The target was an RNA-processing protein, with this sequence: MFEMYADFLRIPKQRVGLVREEKERLERELGVKIEVNPEGEITLEGEGINLWNARNVIKAIGRGFDVETALLLKEEGYNLEVVDIEDYGKSKNALKRLRGRVIGRNGKAKEKIEELTDTNICVSGKTVSIIGRYDDAMIAREAVERLLGGAMHATVFRFLEKKRREKKIKGGTYW

The site lay where helices met strands. The starting design was a largely helical, 80-residue minibinder with an acidic tail: SEEEAKALREQVLHYFFALRRGELSDEEREELLAKLKELLDVDRYNLLAIQIRKDVEEFEREQAEASSGSSDDDDDDDDQ

Co-folded model of the target and the binder:
Amino acid sequence: MFEMYADFLRIPKQRVGLVREEKERLERELGVKIEVNPEGEITLEGEGINLWNARNVIKAIGRGFDVETALLLKEEGYNLEVVDIEDYGKSKNALKRLRGRVIGRNGKAKEKIEELTDTNICVSGKTVSIIGRYDDAMIAREAVERLLGGAMHATVFRFLEKKRREKKIKGGTYW
Amino acid sequence: SEEEAKALREQVLHYFFALRRGELSDEEREELLAKLKELLDVDRYNLLAIQIRKDVEEFEREQAEASSGSSDDDDDDDDQ
């Protein structure tokens, strides 16, 4: 039962230009047809697995990832995690403060999480989005959630360093 | 087998996109959930099944909020 399906998404208007510029590449790489209008409404058409992959890639582009990073989601084992910052505070001042906690001074907190987990993180609007291999993305998600919940950065980084050591022991036994 | 796993995957995707279009009966919805459980019983690390299950739960939560939620806010008075 391999049929063509359609799905509909909305992305921020600010991201429409990128999708339009990269439309032919995205269609070729993902095996789908893409229509996008200036309002950010997107129609995807394709076979089941292709449509599933394209849906996730377009979501990631809408969350602020560049096309190269978003296209990782077509690869088996890669996952997109989206954390809603509003679960931790809804006022404009709270959102600004919470985004700042995840980004850190000069982006250093976000960068450190990315390095320790081998993930890509995008803080945009009301979300923190994470692309990485499933286990890595889940560990990065935990770190982000702890920061949004008020944990000290040092404590979160110690958690991440412990997780990275555990991964190296499991994966590096032949070294 | 590989063919059986691929066929089950395609059935799950078929139902998933039908769910998103509002074209899934209650019986077909239960079948989707059963197929997802079957995939996860065989391989609890089946990433596609994990992801689809999460998306189904999110979609249904959003639908429940839309049908039970009131349009209680007309707080657009503050903006011009």
């Amino acid at each position: 039962m391999f049929e063509m399906y359609a799905d509909f998404l909305r992305i921020p208007k600010q991201r429409v230009g990128l999708v339009r510029e990269e439309k032919e590449r995205l269609e070729r790489e993902l095996g789908v047809k893409i229509e996008v209008n200036p309002e950010g409404e997107i129609t995807l058409e394709g076979e089941g697995i292709n449509l599933w992959n394209a849906r996730n890639v377009i979501k990631a582009i809408g969350r602020g990832f560049d096309v190269e990073t978003a296209l990782l989601l077509k690869e088996e084992g890669y996952n997109l995690e989206v954390v809603d910052i509003e679960d931790y505070g809804k006022s404009k001042n709270a959102l600004k403060r919470l985004r700042g906690r995840v980004i850190g001074r000069n982006g250093k907190a976000k960068e450190k999480i990315e390095e320790l987990t081998d993930t890509n993180i995008c803080v945009s609007g009301k979300t923190v989005s994470i692309i990485g291999r499933y286990d890595d993305a889940m560990i990065a998600r935990e770190a982000v959630e702890r920061l949004l919940g008020g944990a000290m950065h040092a404590t979160v980084f110690r958690f991440l360093e412990k997780k990275r050591r555990e991964k190296k022991i499991k994966g590096g036994t032949y070294w | 087998s590989e063919e059986e796993a691929k066929a089950l995957r395609e059935q799950v995707l078929h139902y998933f996109f039908a769910l998103r279009r509002g074209e899934l009966s209650d019986e077909e919805r239960e079948e989707l959930l059963a197929k997802l459980k079957e995939l996860l019983d065989v391989d609890r690390y089946n990433l596609l099944a994990i992801q689809i299950r999460k998306d189904v739960e999110e979609f249904e939560r959003e639908q429940a909020e839309a049908s039970s939620g009131s349009s209680d806010d007309d707080d657009d008075d503050d903006d011009q």

The binder's first and third helices met around target W52, with target I49 and R55 nearby, and reached out to target Y5 and D7 on one side and N79 and Y134 on the other. Each variant was compared with the template, meaning the best design up to that point. All structures and binding effects here were predicted by computation, and none was measured.

## Position 55

Against the starting design, D55A was predicted to win on binding. In the third helix, the aspartate had rested on target W52 and formed a salt bridge with target R55. Alanine kept only the tryptophan contact, and as the pose shifted, binder K54 moved away from the like-charged target R141. Perhaps burying a carboxylate beside an aromatic ring had cost more than the salt bridge repaid. This variant became the template.

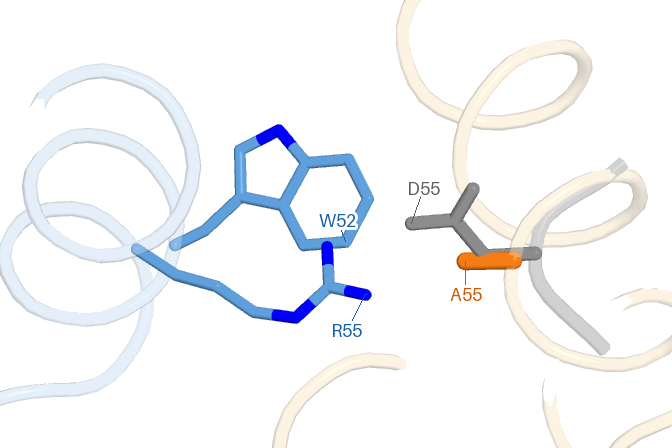
D55A beside target W52 and R55, with the old side chain gray, the new one orange and target residues blue. The close-ups each come from a single predicted structure, whose polar contacts are dashed; only those that persist from model to model count as bonds in the text.

## Positions 47, 78 and 79

With L47V, D78S and D79P included, the binder was expected to track the template closely. In the third helix, the shorter valine kept target Y134 but lost target G77. In the tail, serine gave up a salt bridge with target R99, while proline settled against target G64 and C122. Gains and losses may have cancelled, and the template stayed.

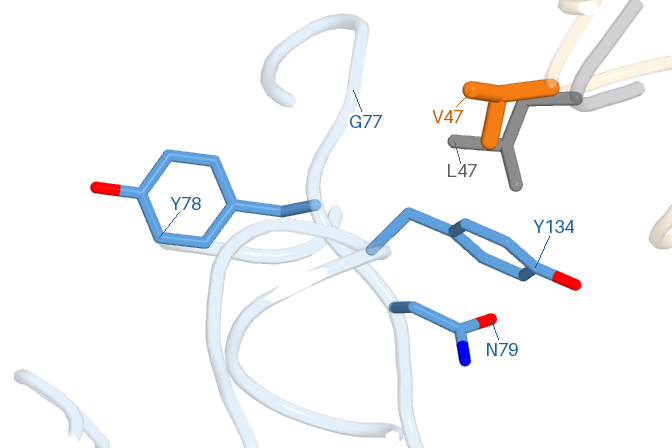
L47V with target G77, Y78, N79 and Y134.

## Positions 51, 75 and 76

After Q51I, D75E and D76W, the binder was predicted to bind far more loosely. Binder Q51, in the third helix, had hydrogen-bonded to target N79 and the backbone of target Y78. Isoleucine could pack there but make neither bond, and binder L47 and L48 lost target G77 and I49, respectively. In the tail, glutamate only grazed the target, while tryptophan spread over target Q14, R15, G64 and S124. That extra surface apparently could not offset losses along the helix.

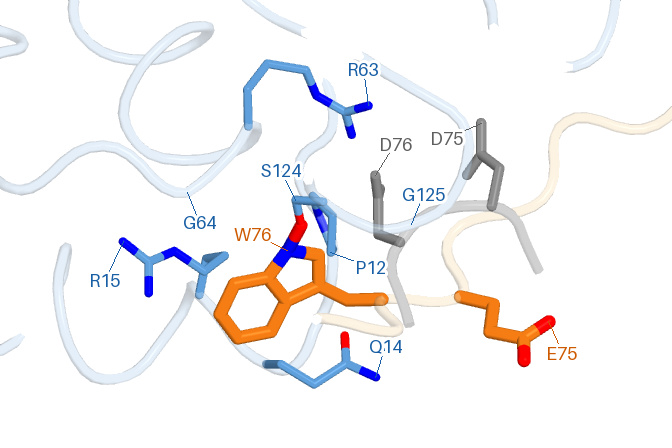
D76W and D75E near target P12, Q14, R15, G64, S124 and G125.

## Positions 20, 74 and 77

With R20I, D74E and D77H, the modelled hold on the target was essentially unchanged. Binder R20, in the first helix, had formed a salt bridge with target D7 and a hydrogen bond to the backbone of target F8, but also sat near the positive target R55. Isoleucine simply packed on D7, so relief from repulsion may have balanced the lost bonds. The tail replacements made little or no contact, and the template stayed.

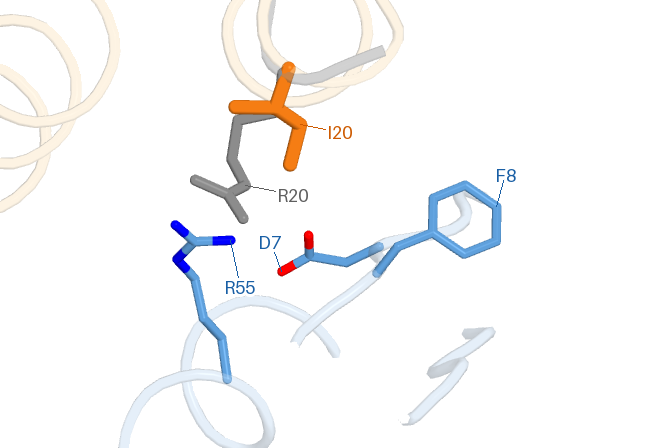
R20I with target D7, F8 and R55.

## Positions 10, 55 and 58

Against the template, E10Q, A55L and E58D were predicted to lose heavily on binding. The replacements at 10 and 58 removed only glancing contacts with target Y5 and K59. Leucine still met target W52, but the pose shifted, and binder L48 lost target I49 while binder R9 picked it up. Crowding by the larger leucine was a plausible cause, though it was not tested alone.

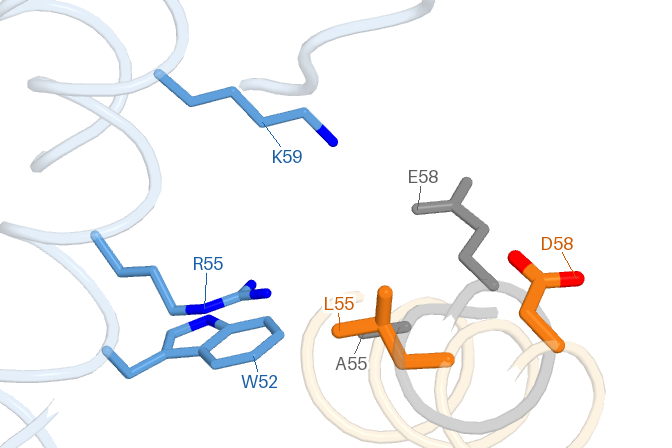
A55L and E58D with target W52, R55 and K59.

## Positions 14, 68 and 79

As long as H14A, S68A and D79P were included, the binder was expected to outbind the template. Binder H14, in the first helix, had hydrogen-bonded to target E3 and Y5, whereas alanine merely packed on Y5. Binder position 68 made no lasting contact before or after, and the tail proline just brushed target K92. These contacts did not explain the gain, and all three replacements entered the template together.

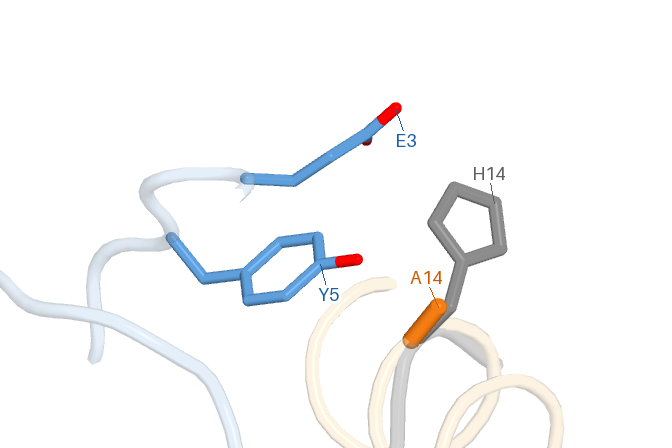
H14A with target E3 and Y5.

## Positions 14, 47 and 55

After A14H, L47I and A55D, the binder was predicted to bind more loosely. Histidine recovered a hydrogen bond to target Y5 and aspartate its salt bridge with target R55, while isoleucine lost target G77 and the pose shifted. The decline fitted the earlier preference for alanine at binder position 55, although the other replacements could have contributed. Restoring polar bonds had not been enough.

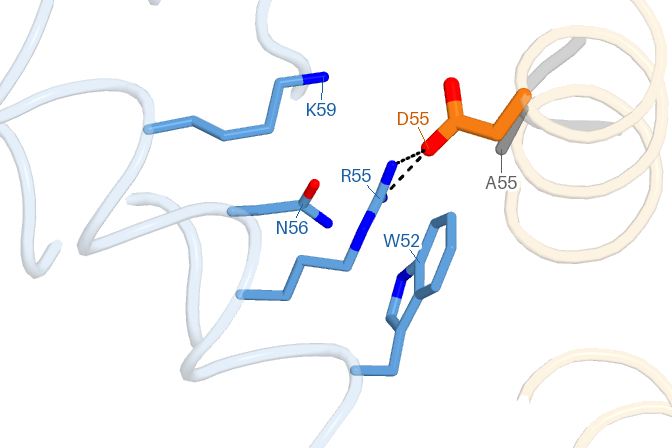
A55D with target W52, R55, N56 and K59.

## Positions 20, 51 and 72

With R20Y, Q51L and D72R, the predicted hold loosened sharply, and the binder could not be placed reliably. Tyrosine lacked the charge to pair with target D7, and leucine could not reproduce the hydrogen bonds to target Y78 and N79. Binder D72, in the tail, had had no regular partner. Since an earlier variant had tolerated losing binder R20, suspicion fell on the missing glutamine or the bulky tyrosine.

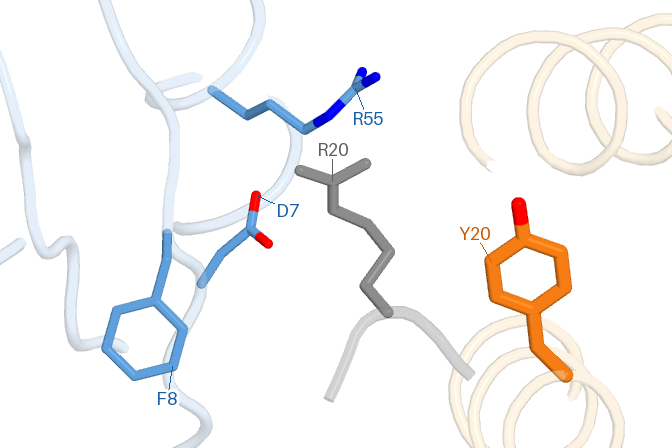
R20Y near target D7, F8 and R55, with the variant laid onto the earlier design's pose.

## Positions 14, 21 and 74

Against the template, A14M, R21M and D74E likely tied on predicted binding. In the first helix, methionine at 14 lay on target Y5 as alanine had, and methionine at 21 barely reached target A6. The tail glutamate found no partner. Extra nonpolar bulk seemed to buy little along this edge, and the template stayed.

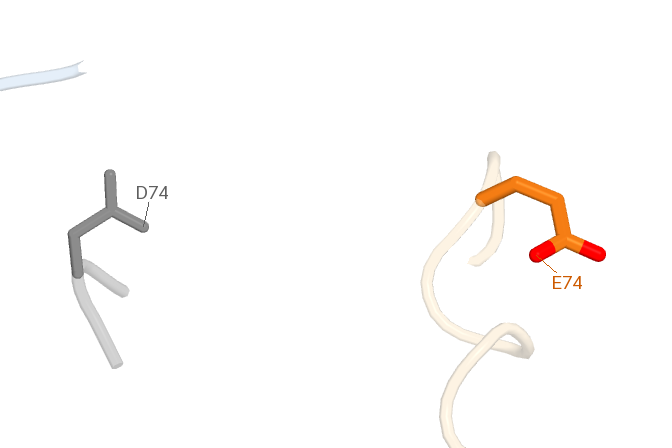
D74E, with the old binder laid onto the new pose and no target residue close enough to draw.

## Positions 47, 78 and 79

With L47F, D78W and P79E included, the binder was expected to underperform the template. Phenylalanine added target Y78 and N79 to leucine's partners, target G77 and Y134. In the tail, tryptophan reached target R15 and S124, while glutamate made no lasting contact. The ring at 47 may have crowded the spot where binder Q51 made its hydrogen bonds, but the contacts left the cause open.

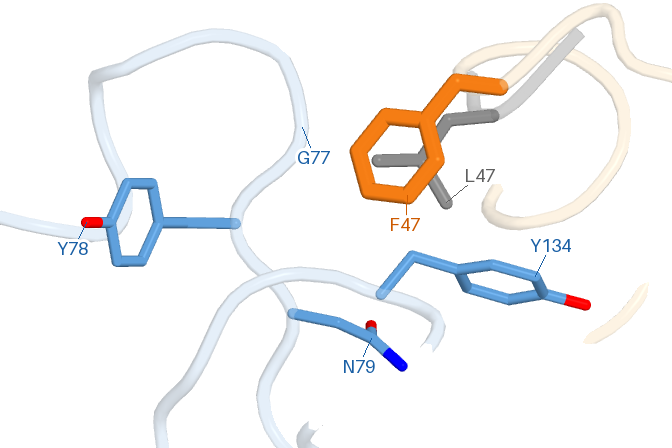
L47F with target G77, Y78, N79 and Y134.

## Positions 50, 52 and 55

After I50T, I52L and A55G, all in the third helix, the binder was predicted to bind much more loosely. Threonine packed on target Y134 and leucine stayed on target W52, but glycine lost that tryptophan. The pose shifted, giving binder Q51 a hydrogen bond to target W52 while parting binder L48 from target I49. Glycine, which both removes packing and destabilizes helices, was a reasonable suspect.

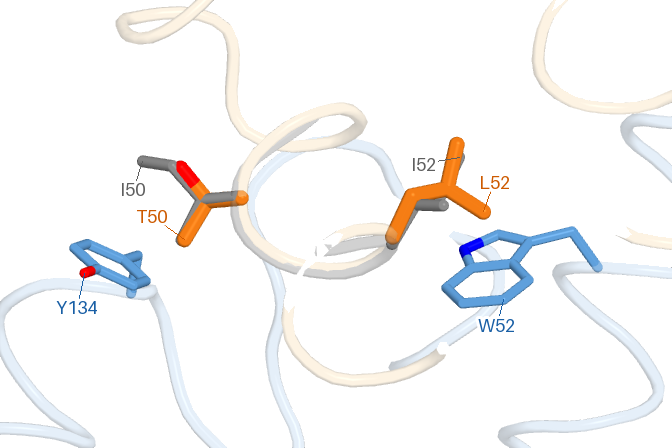
I52L and I50T with target W52 and Y134.

## Positions 16, 17 and 73

With F16W, F17N and D73F, the modelled hold loosened greatly, leaving no dependable pose. In the first helix, binder F16 had covered target W52 and R55, and binder F17 had lain against target D7, L51 and W52. Enlarging one ring and exchanging the other for a small polar amide probably spoiled that fit. The tail aspartate had made no lasting contact.

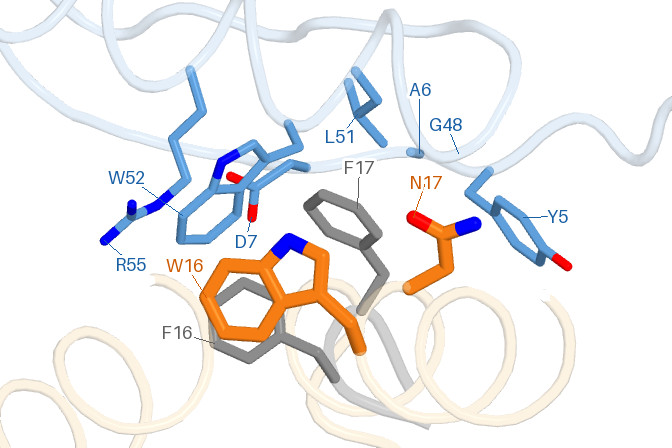
F17N and F16W near target Y5, D7, L51, W52 and R55, with the variant laid onto the earlier design's pose.

## Position 17

Against the template, F17M alone was predicted to lose badly on binding. Methionine kept target L51 and touched target Y5, but lost target D7 and W52. As the pose shifted, binder L13, A14 and F16 lost target G48, Y5 and R55, respectively, although binder L47 gained target N79. Being hydrophobic was evidently insufficient here: the flat, rigid ring seemed to seat the whole first helix.

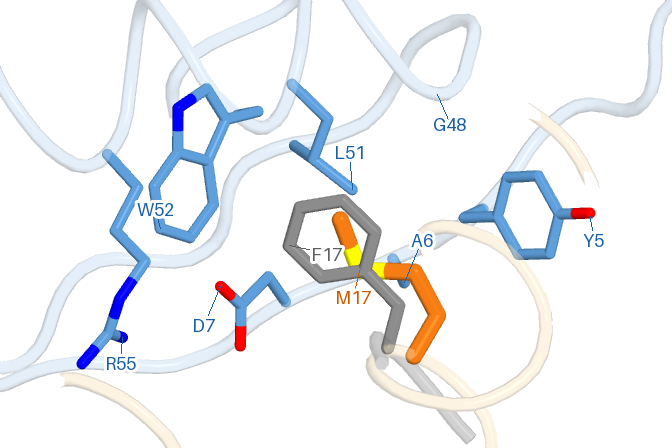
F17M with target Y5, D7, G48, L51, W52 and R55.

## Positions 13, 16 and 51

With L13F, F16L and Q51M included, the binder was expected to fall far short of the template, and its placement became uncertain. Binder L13 had fitted against target G48, I49 and W52, where a ring may have been too large. Leucine at 16 offered target W52 less surface, and methionine lacked the amide that had bonded to target Y78 and N79. Any of these could have mattered.

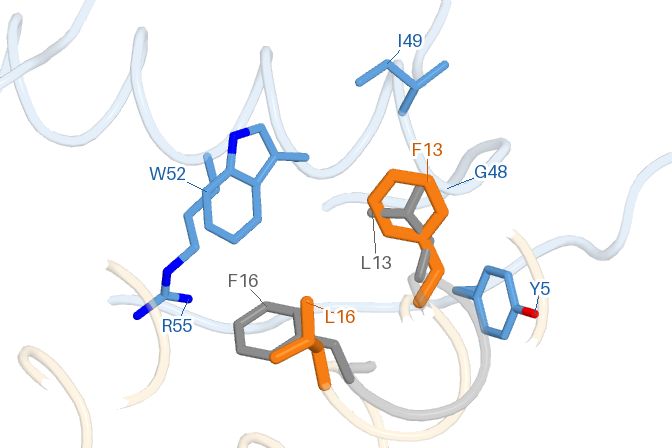
L13F and F16L with target Y5, G48, I49, W52 and R55.

## Position 77

After D77L, the binder was predicted to bind about as before. This tail position went from skimming target P12 and Q14 to packing on target G125. In the shifted pose, binder R21 gained a hydrogen bond to the backbone of target A6 and packed on target F8, while binder P79 met target G64. These additions brought no clear benefit, so the template stayed.

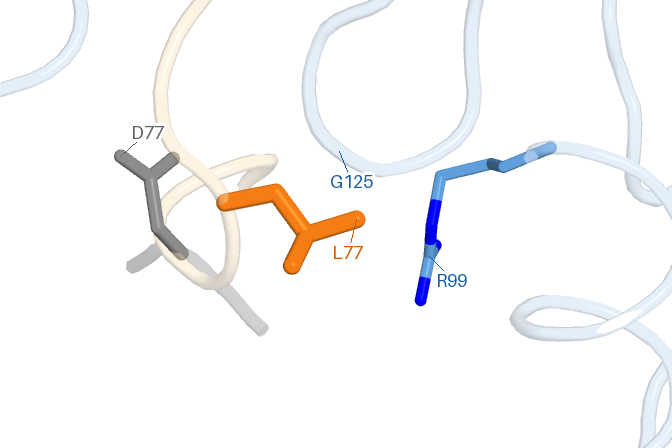
D77L near target R99 and G125, with the old binder laid onto the new pose.

## Positions 16, 17 and 48

With F16I, F17L and L48A, the computed hold weakened drastically, and no convincing pose emerged. Both aromatic rings were gone, as was the third-helix leucine that had covered target I49 and W52. Stripping so much surface from around that tryptophan probably undid the core of the interface.

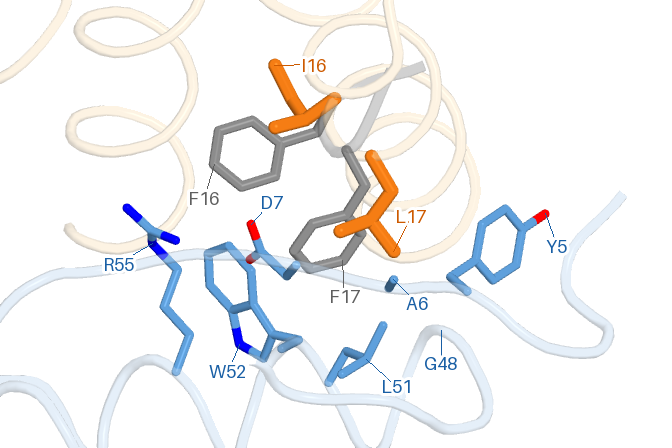
F17L and F16I with target Y5, D7, G48, L51, W52 and R55.

## Positions 17, 20 and 77

Against the template, F17I, R20E and D77N were predicted to lose by a wide margin, with no trustworthy pose. Isoleucine removed the ring that had met target L51 and W52, and glutamate put a negative charge where arginine had paired with target D7. Either could have hurt, while the tail replacement altered a position that had hardly touched the target.

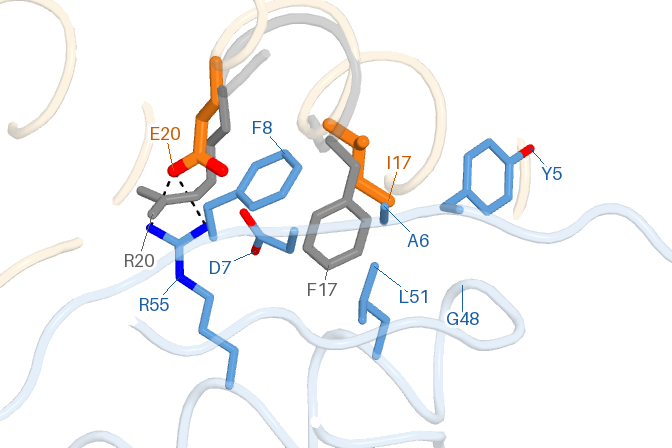
F17I and R20E with target Y5, D7, F8, L51 and R55.

## Positions 46, 50 and 77

As long as N46S, I50R and D77L were included, the binder was expected to outbind the template. In the third helix, serine made no lasting contact and arginine only grazed target Y134, while the tail leucine brushed target P12 and S124. The pose shifted, bringing binder R9 onto target I49 and binder R21 onto target A6 and F8. D77L alone had produced those R21 contacts in a tie, so the replacements at 46 or 50 probably contributed, though the contacts did not show how. All three were kept.

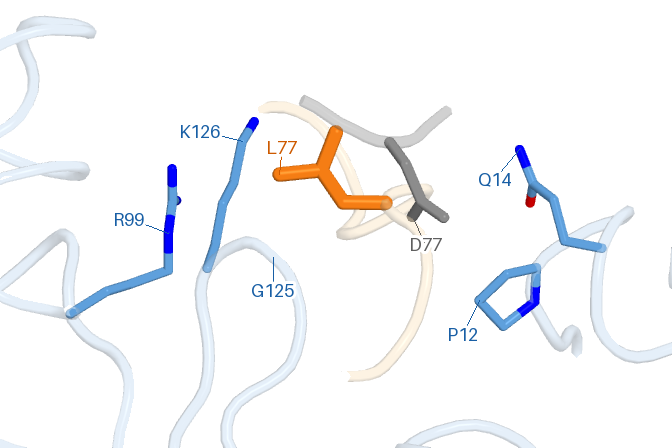
D77L with target P12, Q14, R99, G125 and K126.

That variant was the best overall, predicted to bind far better than the start, with a confidently modelled interface. It carried H14A, N46S, I50R, D55A, S68A, D77L and D79P: SEEEAKALREQVLAYFFALRRGELSDEEREELLAKLKELLDVDRYSLLARQIRKAVEEFEREQAEASAGSSDDDDDLDPQ

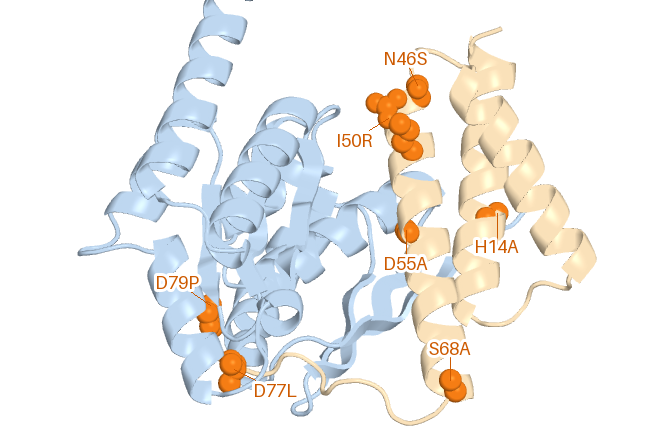
The final complex, with the target pale blue, the binder pale orange and side chains that differ from the start as orange spheres.

The predictions favored a close nonpolar fit around target W52 and I49, supplied by binder L13, F16, F17, L48, I52 and A55. Single replacements gave the firmest evidence, favoring phenylalanine over methionine at 17 and alanine over aspartate at 55. They also supported keeping binder Q51 for its hydrogen bond to target N79, although that glutamine was never replaced alone.

The rim appeared more forgiving. Binder position 14 accepted alanine or methionine against target Y5, position 47 leucine or valine against target Y134, and position 20 arginine or isoleucine against target D7, while added tail contacts were a poor guide to improvement. The predictions argued against removing the ring at 17 and, more tentatively, against changing side-chain size at 13, 16 or 48, putting leucine or glycine at 55, or trading the amide at 51 for a hydrophobic side chain.